The site to be covered mixes patches of hydrophobic side chains with polar loops and exposed backbone. A binder must fit the greasy parts while making up for any hydrogen bonds to water that it displaces. The target is the 2',3'-cyclic-nucleotide 3'-phosphodiesterase of Sphaerobolus stellatus, or possibly one domain of it.

Target sequence: MGRSLWLVPAVDSPSTLALDALVSSLAQEHASPRFIPHVTLASVPDEVTPKQVHDCANSLSPVSFFFEAVCAGTTFYQSIYIAIKETPALKYTQNFVQRKLKVVKETPNFPHMSLCYGEGDRGKIIDNLKEDGKVIDVAGGGVIVAASSMIQAAELWLVDTTGSPDEWNVLLKVFLSDRRD

Starting minibinder, 70 residues long: SSGLSSAEVDRRVRELMRFYKDRMSPEELERFRDAIVNHLVKKYGEENRELIERIYDEFYEMKVEEERRQ

In silico complex, binder last:
Amino acid sequence: MGRSLWLVPAVDSPSTLALDALVSSLAQEHASPRFIPHVTLASVPDEVTPKQVHDCANSLSPVSFFFEAVCAGTTFYQSIYIAIKETPALKYTQNFVQRKLKVVKETPNFPHMSLCYGEGDRGKIIDNLKEDGKVIDVAGGGVIVAASSMIQAAELWLVDTTGSPDEWNVLLKVFLSDRRD
Amino acid sequence: SSGLSSAEVDRRVRELMRFYKDRMSPEELERFRDAIVNHLVKKYGEENRELIERIYDEFYEMKVEEERRQ
């Protein structure tokens, strides 16, 4: 279909490893496609160059994803996901990238991080995750997923999302600034 | 409600608490105590509440001590 720009969690953090293990386990259990946990910032034109992506990354800092809820969607690629709180920093990052790369966005910003793709019984899958302690709702708001309530994104990836997830190809990976957090 | 012995509940709760302790800060363990304890009580039964709370607090103190020794 085209190219996407992803915010990707820090690869070696304990939270990222636990989240990736959960995503992989769900994909295996439900025979659905495997993927790397991420939040999509934008669909970008094929004309976007590596230099443009580097320029974006040089102007951006790592962003924290705060987990609001685990939700069931209605489509194959928005099936079971973590709704991410739209913080000022995340909103700024999305808007900055979209303006800099001249992205035409016709849908509302909707930050989310998928846990599982596909058309399975989403309600039952979420119920099982809660039964197993992998998803724990917090009174007053928020959710604990794989023992984390938030995760920090440290990388910006340009990805060709043509075809099925098995065929997706990472074209470029760029670290955001050196600031830890 | 689970039909498990207290010893088996103890073992399973400790396994899960090890997972949480390795991934949560002391502040997060304190903040999420009620949510996690209530989840475990729902799963293993109210009769195990005191056992579950005791194990939780044991792992919290382990984490606090680990942070102090750094």
């Amino acid at each position: 279909m085209g190219r996407s720009l992803w915010l990707v969690p820090a690869v070696d953090s304990p939270s990222t490893l636990a989240l990736d293990a959960l995503v992989s386990s769900l994909a295996q259990e439900h025979a659905s496609p495997r993927f790397i946990p991420h939040v999509t910032l934008a669909s970008v034109p094929d004309e976007v160059t590596p230099k443009q992506v580097h320029d974006c990354a040089n102007s951006l800092s790592p962003v924290s994803f705060f987990f609001e809820a685990v939700c069931a969607g209605t489509t194959f690629y928005q099936s079971i996901y973590i709704a991410i709180k739209e913080t000022p920093a995340l909103k700024y990052t999305q808007n900055f990238v979209q303006r800099k790369l001249k992205v035409v966005k016709e849908t509302p910003n909707f930050p989310h991080m998928s846990l599982c793709y596909g058309e399975g019984d989403r309600g039952k899958i979420i119920d099982n995750l809660k039964e197993d302690g992998k998803v724990i709702d917090v009174a007053g708001g928020g959710v604990i997923v794989a023992a984390s309530s938030m995760i920090q994104a440290a990388e910006l990836w340009l990805v060709d999302t043509t075809g099925s997830p098995d065929e997706w190809n990472v074209l470029l990976k760029v670290f955001l600034s050196d600031r830890r957090d | 409600s689970s039909g498990l012995s207290s010893a088996e509940v103890d073992r399973r709760v400790r396994e899960l608490m090890r997972f949480y302790k390795d991934r949560m800060s002391p502040e997060e363990l304190e903040r999420f105590r009620d949510a996690i304890v209530n989840h475990l009580v729902k799963k293993y039964g109210e009769e195990n509440r005191e056992l579950i709370e005791r194990i939780y607090d044991e792992f919290y103190e382990m984490k606090v001590e680990e942070e102090r020794r750094q």

Every structure and binding outcome here is a computer prediction, not a measurement. The starting design, our initial running best, meets the target with its first two helices and the loop between them.

## Mutant 1

What follows from methionine in place of Phe32 and threonine in place of His39, both on the binder's second helix? Predicted affinity is far lower, and no reliable complex emerges. Phe32 rests on the target's Val138, Ile144 and Ser149, while His39 covers target Gly133 and Ile136 and hydrogen-bonds to the Lys130 backbone. Losing either ring could be responsible.

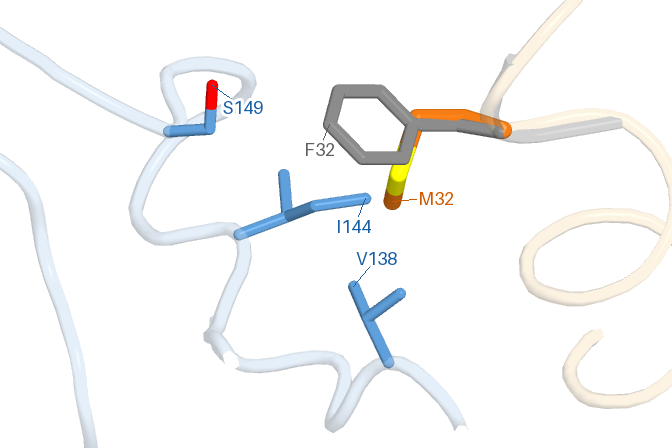
Methionine (orange) in place of Phe32 (gray), overlaid on the earlier pose, with target Val138, Ile144 and Ser149 in blue. The close-ups each come from a single predicted structure, whose polar contacts are dashed; only those that persist from model to model count as bonds in the text.

## Mutant 2

How does the same helix take tyrosine in place of Ala35? The substitution is predicted to be strongly deleterious. Alanine only grazes the target's Ile136 and Asp137, and with tyrosine the binder cannot be placed confidently. The gap beside this target strand is probably too narrow for a ring.

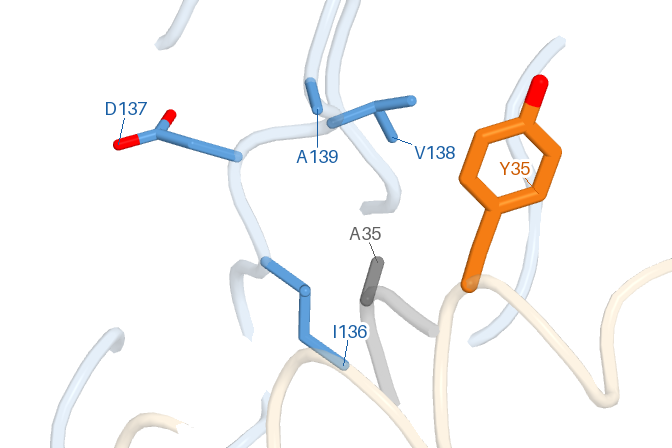
Tyrosine in place of Ala35, beside target Ile136, Asp137 and Val138.

## Mutant 3

What about tryptophan in place of Tyr20, on the first helix, with asparagine in place of His39? This is expected to be a much weaker binder, with no dependable pose. Tyr20 hydrogen-bonds to the target's Gly133 backbone and lies against its Ile136 and Ala147. Tryptophan is bulkier and lacks the hydroxyl, while asparagine offers less surface than histidine, so either may fit poorly.

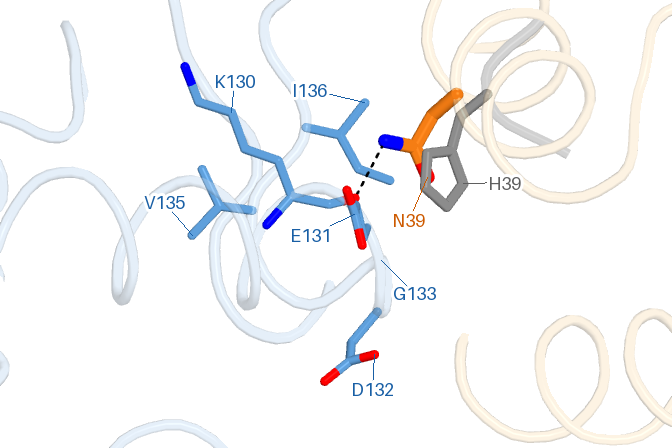
Asparagine in place of His39, near target Lys130, Gly133 and Ile136.

## Mutant 4

What comes of valine in place of Phe19 and tryptophan in place of Ile36, one on each helix? Predicted affinity is again far lower, and the binding geometry becomes uncertain. Phe19 covers the target's Ala146 and Ala147, while Ile36 brushes target Ile136 and Ile144. Valine may fall short of its partners, or tryptophan may crowd the interface.

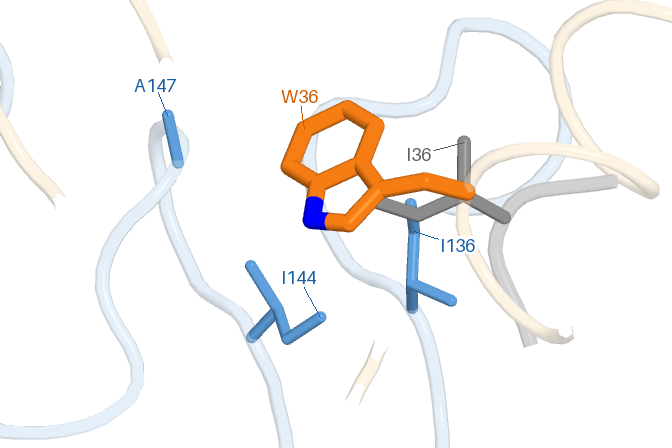
Tryptophan in place of Ile36, with target Ile136, Ile144 and Ala147.

## Mutant 5

How does tryptophan in place of His39 fare alone? It is predicted to be beneficial and joins the running best. Tryptophan keeps the hydrogen bond to the target's Lys130 backbone and the contacts with Gly133 and Ile136, and also reaches target Asp132. The likely advantage is a broader ring that, like histidine, carries an NH donor.

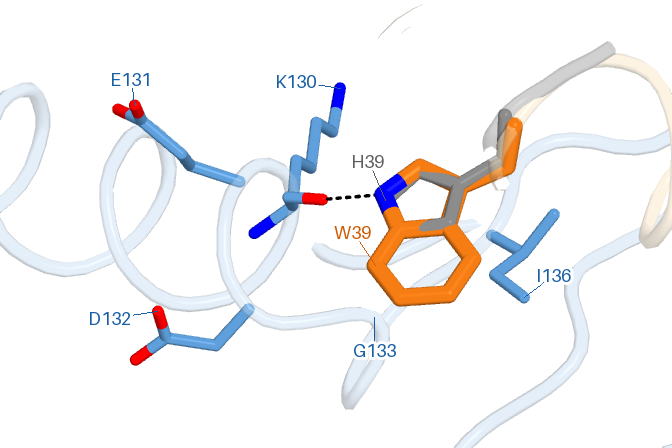
Tryptophan in place of His39, with target Lys130, Asp132, Gly133 and Ile136.

## Mutant 6

What do tyrosine in place of Phe19 and isoleucine in place of Asp22 do on the first helix? Together they are predicted to be neutral, and neither is kept. Tyr19 only skims the target's Lys134, Ala146 and Ala147, where phenylalanine sits firmly on both alanines. Neither residue at binder position 22 makes steady contact. The looser fit may cost little, or isoleucine may offset it.

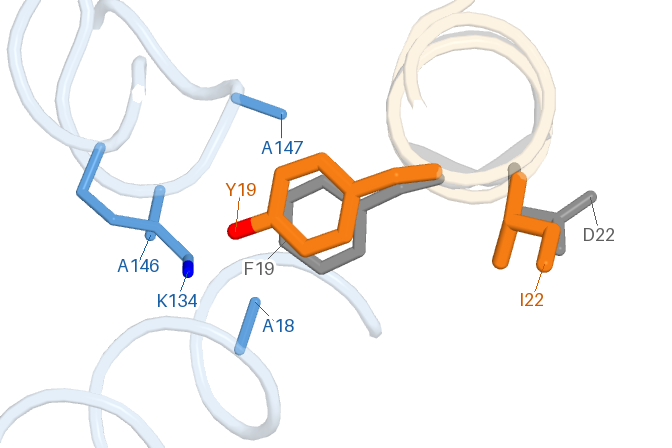
Tyrosine in place of Phe19 and isoleucine in place of Asp22, with target Lys134, Ala146 and Ala147.

## Mutant 7

What happens with arginine in place of Met24, in the loop, and proline in place of Glu28, on the second helix? Predicted affinity is lower. Methionine lies against the target's Ile144 and Ala147, whereas arginine merely brushes target Pro14. Proline gives up a light touch on target Ser149, and the binder's Tyr20 loses its hydrogen bond. A charge probably suits methionine's hydrophobic niche poorly, though proline could also disturb the helix.

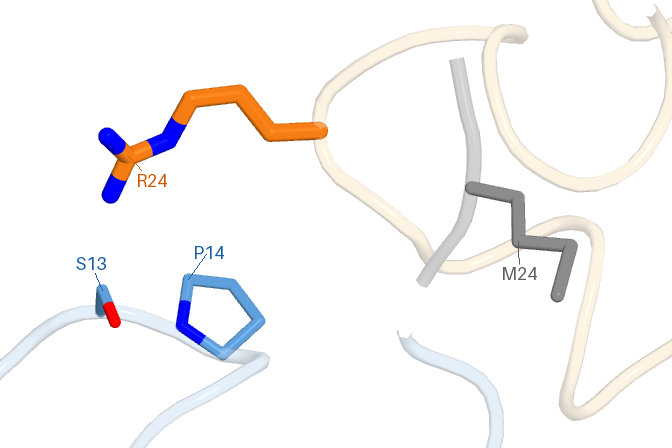
Arginine in place of Met24, with the old binder overlaid on the new pose, near target Ser13 and Pro14.

## Mutant 8

What is the effect of phenylalanine in place of Asp22? The mutant is expected to be a much stronger binder and becomes the running best. Neither side chain touches the target steadily, so direct contact cannot explain this. The binder's neighboring Arg23, however, gains hydrogen bonds to the target's Ser15, Ser148 and Ala146 backbone, even as Phe19 leaves target Ala146 and Tyr20 loses its bond to target Gly133. The substitution may act by changing how the helix sits.

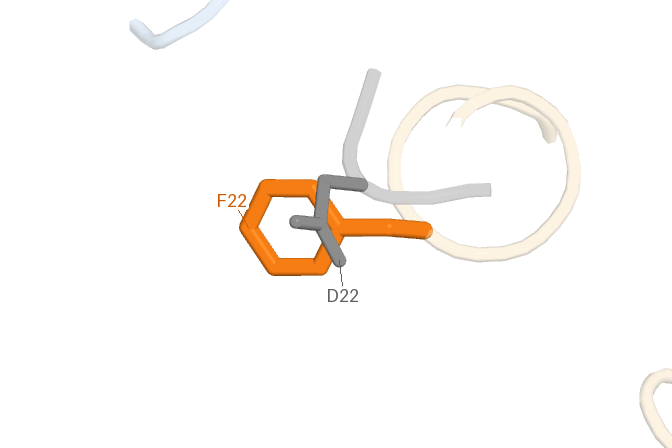
Phenylalanine in place of Asp22, with no target residue close enough to draw.

## Mutant 9

Where do alanine in place of Arg23 and leucine in place of Trp39 lead? The pair is predicted to be highly deleterious, leaving no trustworthy pose. Alanine cannot make arginine's hydrogen bonds. Nor can leucine's side chain replace those of Trp39, which in the running best reach the backbone of both Lys130 and Glu131 on the target.

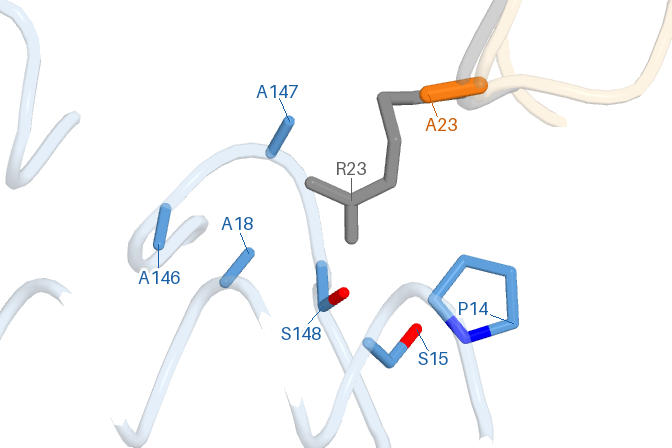
Alanine in place of Arg23, overlaid on the earlier pose, with target Ser15, Ala146 and Ser148.

## Mutant 10

And polar residues at those positions, histidine in place of Arg23 and glutamate in place of Trp39? Predicted affinity is far lower here too, with no convincing complex. Histidine has less reach than arginine. Glutamate offers neither a ring nor a donor, and its charge may be repelled by the target's Glu131 and Asp132.

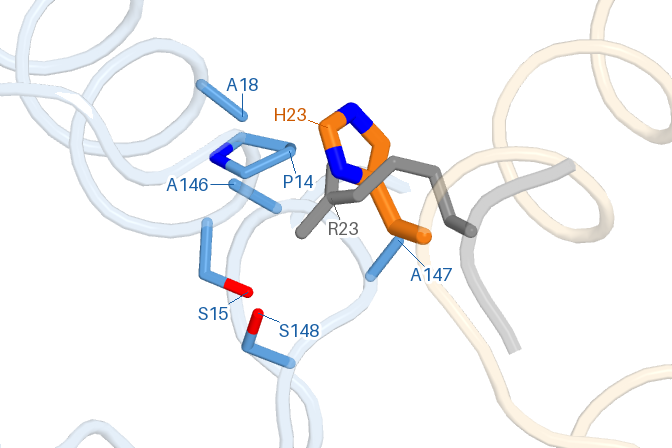
Histidine in place of Arg23, with target Pro14, Ser15, Ala146 and Ser148.

## Mutant 11

How does the binder respond to phenylalanine in place of Tyr20 and valine in place of Arg23? Predicted affinity is higher, and both are carried forward. Phe20 touches target Ile136 as well as Ala147, shedding a hydroxyl that no longer bonds to the target. Valine trades arginine's hydrogen bonds for packing against target Ser15 and Ala147.

Nearby, Phe19 gains the target's Ala18 and Ala146 and Phe22 reaches its Pro14, although Trp39 loses the bond to target Glu131. Closer packing seems to outweigh the lost bonds. Since arginine is replaceable, losing Trp39 may be the larger problem in the previous two mutants.

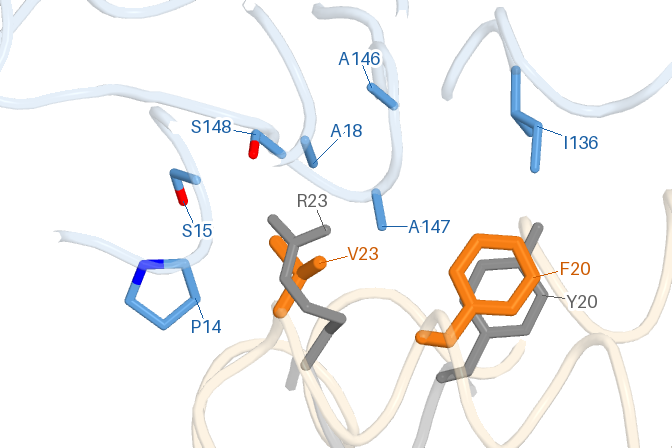
Valine in place of Arg23 and phenylalanine in place of Tyr20, with target Ser15, Ile136 and Ala147.

## Mutant 12

What results from arginine in place of Phe19 and tyrosine in place of Phe20? A much weaker binder is expected. Phe19 spans the target's Ala18, Ala146 and Ala147, but arginine only grazes the last, and Tyr20 loses target Ile136. New contacts from Val23 to target Pro14 and Ser148 do not compensate. Because earlier designs accommodate Tyr20, a charge facing the alanines is the likelier cause.

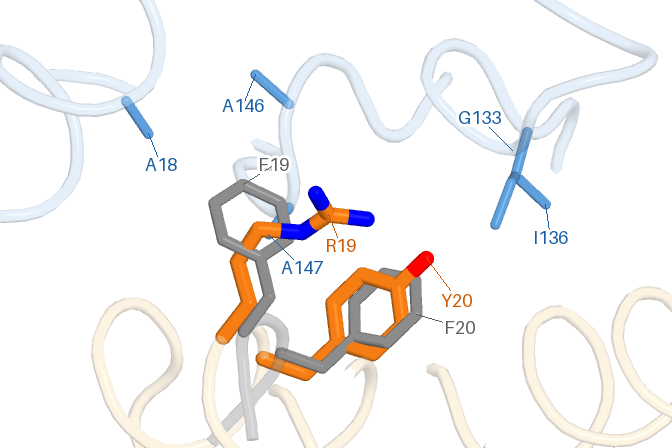
Tyrosine in place of Phe20 and arginine in place of Phe19, with target Ala18, Ile136, Ala146 and Ala147.

## Mutant 13

What does leucine in place of Glu28 do? It is predicted to be deleterious. In the running best, glutamate hydrogen-bonds to the target's Ser149, which leucine hardly touches. This spot appears to reward a hydrogen-bond acceptor over added hydrophobic surface.

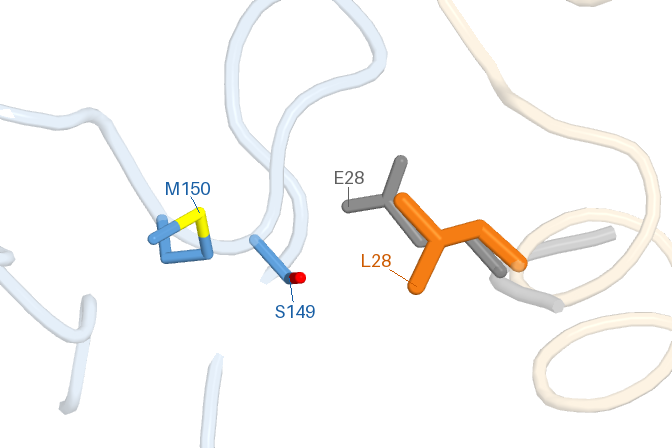
Leucine in place of Glu28, beside target Ser149 and Met150.

## Mutant 14

How about lysine in place of Glu28 with methionine in place of Phe32? Predicted affinity is far lower, and no credible pose remains. Lysine cannot accept a hydrogen bond from target Ser149, and flexible methionine may cover target Val138 and Ile144 less well than a flat ring. Their separate effects are unknown.

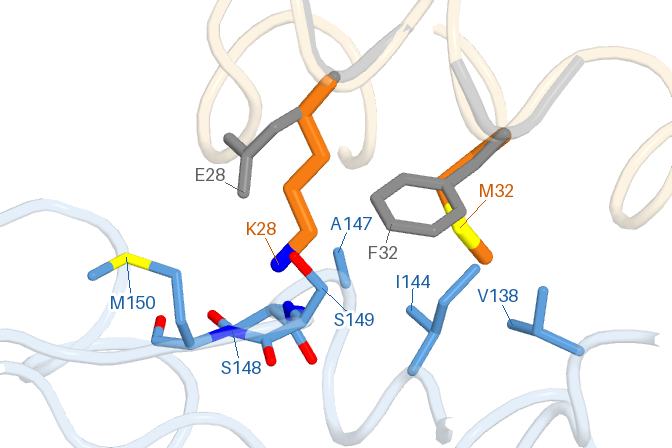
Methionine in place of Phe32 and lysine in place of Glu28, overlaid on the earlier pose, with target Val138, Ile144 and Ser149.

## Mutant 15

What do phenylalanine in place of Leu16 and tryptophan in place of Phe22 do on the first helix? The pair is predicted to be beneficial and enters the running best. Phe16 brushes the target's Gly133 and Ile136, where leucine has no steady contact. Trp22 keeps target Pro14 and extends to Leu17 on the same target helix. Either larger side chain could supply the gain.

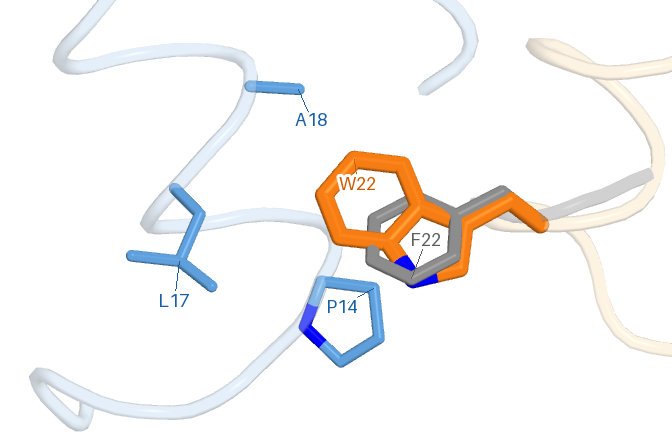
Tryptophan in place of Phe22, with target Pro14, Leu17 and Ala18.

## Mutant 16

What follows from glutamate in place of Trp22 and arginine in place of Val23? This mutant is expected to be a weaker binder. Glutamate abandons the target's Pro14 and Leu17, and Phe19 loses target Ala18. Arginine lies against target Pro14, Ala18 and Ala147 without recovering its earlier hydrogen bonds, which may depend on an aromatic neighbor.

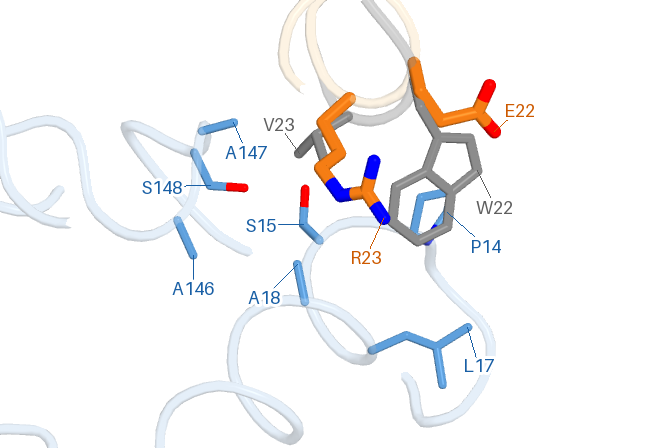
Arginine in place of Val23 and glutamate in place of Trp22, with target Pro14, Leu17, Ala18 and Ala147.

## Mutant 17

How do leucine in place of Phe20 and alanine in place of Phe32 fare? Predicted affinity is lower. Leucine keeps the target's Ala147 but loses Ile136, and alanine retains only a glancing contact with target Ile144. Both are nonpolar, so the loss probably reflects their smaller size.

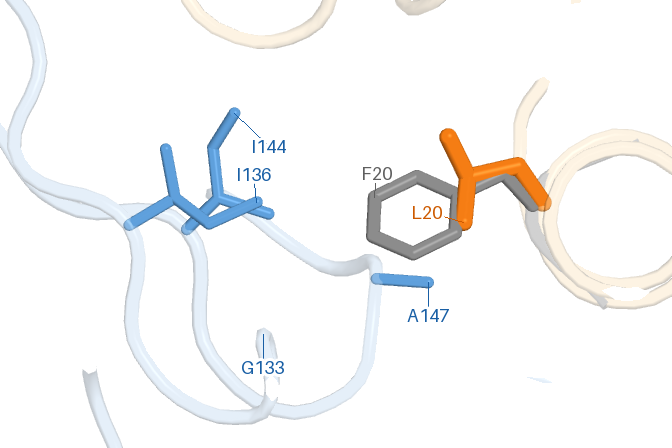
Leucine in place of Phe20, with target Ile136, Ile144 and Ala147.

## What the target wants

The overall best is mutant 15, with a confidently modelled interface and far higher predicted affinity than the start. It carries the substitutions to Phe16, Phe20, Trp22, Val23 and Trp39.

Final sequence: SSGLSSAEVDRRVREFMRFFKWVMSPEELERFRDAIVNWLVKKYGEENRELIERIYDEFYEMKVEEERRQ

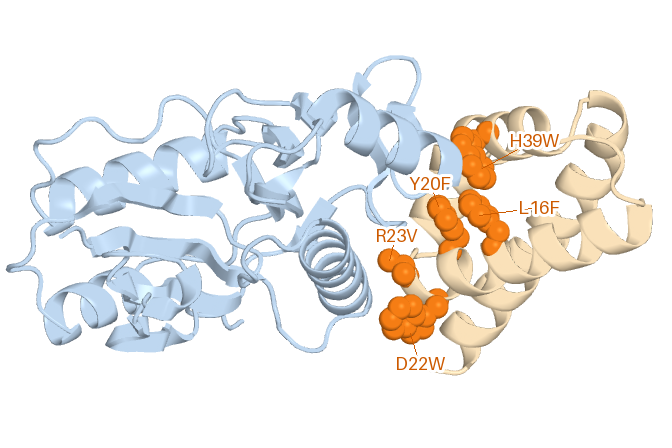
The final complex, with the target pale blue, the binder pale orange and side chains that differ from the start as orange spheres.

The predictions favor a broad hydrophobic face rich in aromatic rings. On the binder's first helix, Phe19 covers the target's Ala18, Ala146 and Ala147, Phe20 meets its Ile136 and Ala147, and Trp22 meets its Pro14 and Leu17. The binder's compact Val23 and nonpolar Met24 also gather around target Ala147. On the second helix, Phe32, a small Ala35 and Ile36 together cover the target's Val138 and Ile144.

Around that face, the predictions favor well-placed hydrogen bonds: a large ring with a donor at binder position 39 for the target's Lys130 backbone, and an acceptor at position 28 for its Ser149. The binder's Lys43 also bonds to the target's Glu131 backbone, though its contribution is untested.

Single substitutions give the clearest support for tryptophan at binder position 39, an aromatic ring at 22, glutamate at 28 and avoiding bulk at 35. Paired substitutions argue, less directly, against charges at 19, 22, 24 and 39, smaller side chains at 19, 20, 32 and 39, and a large ring at 36.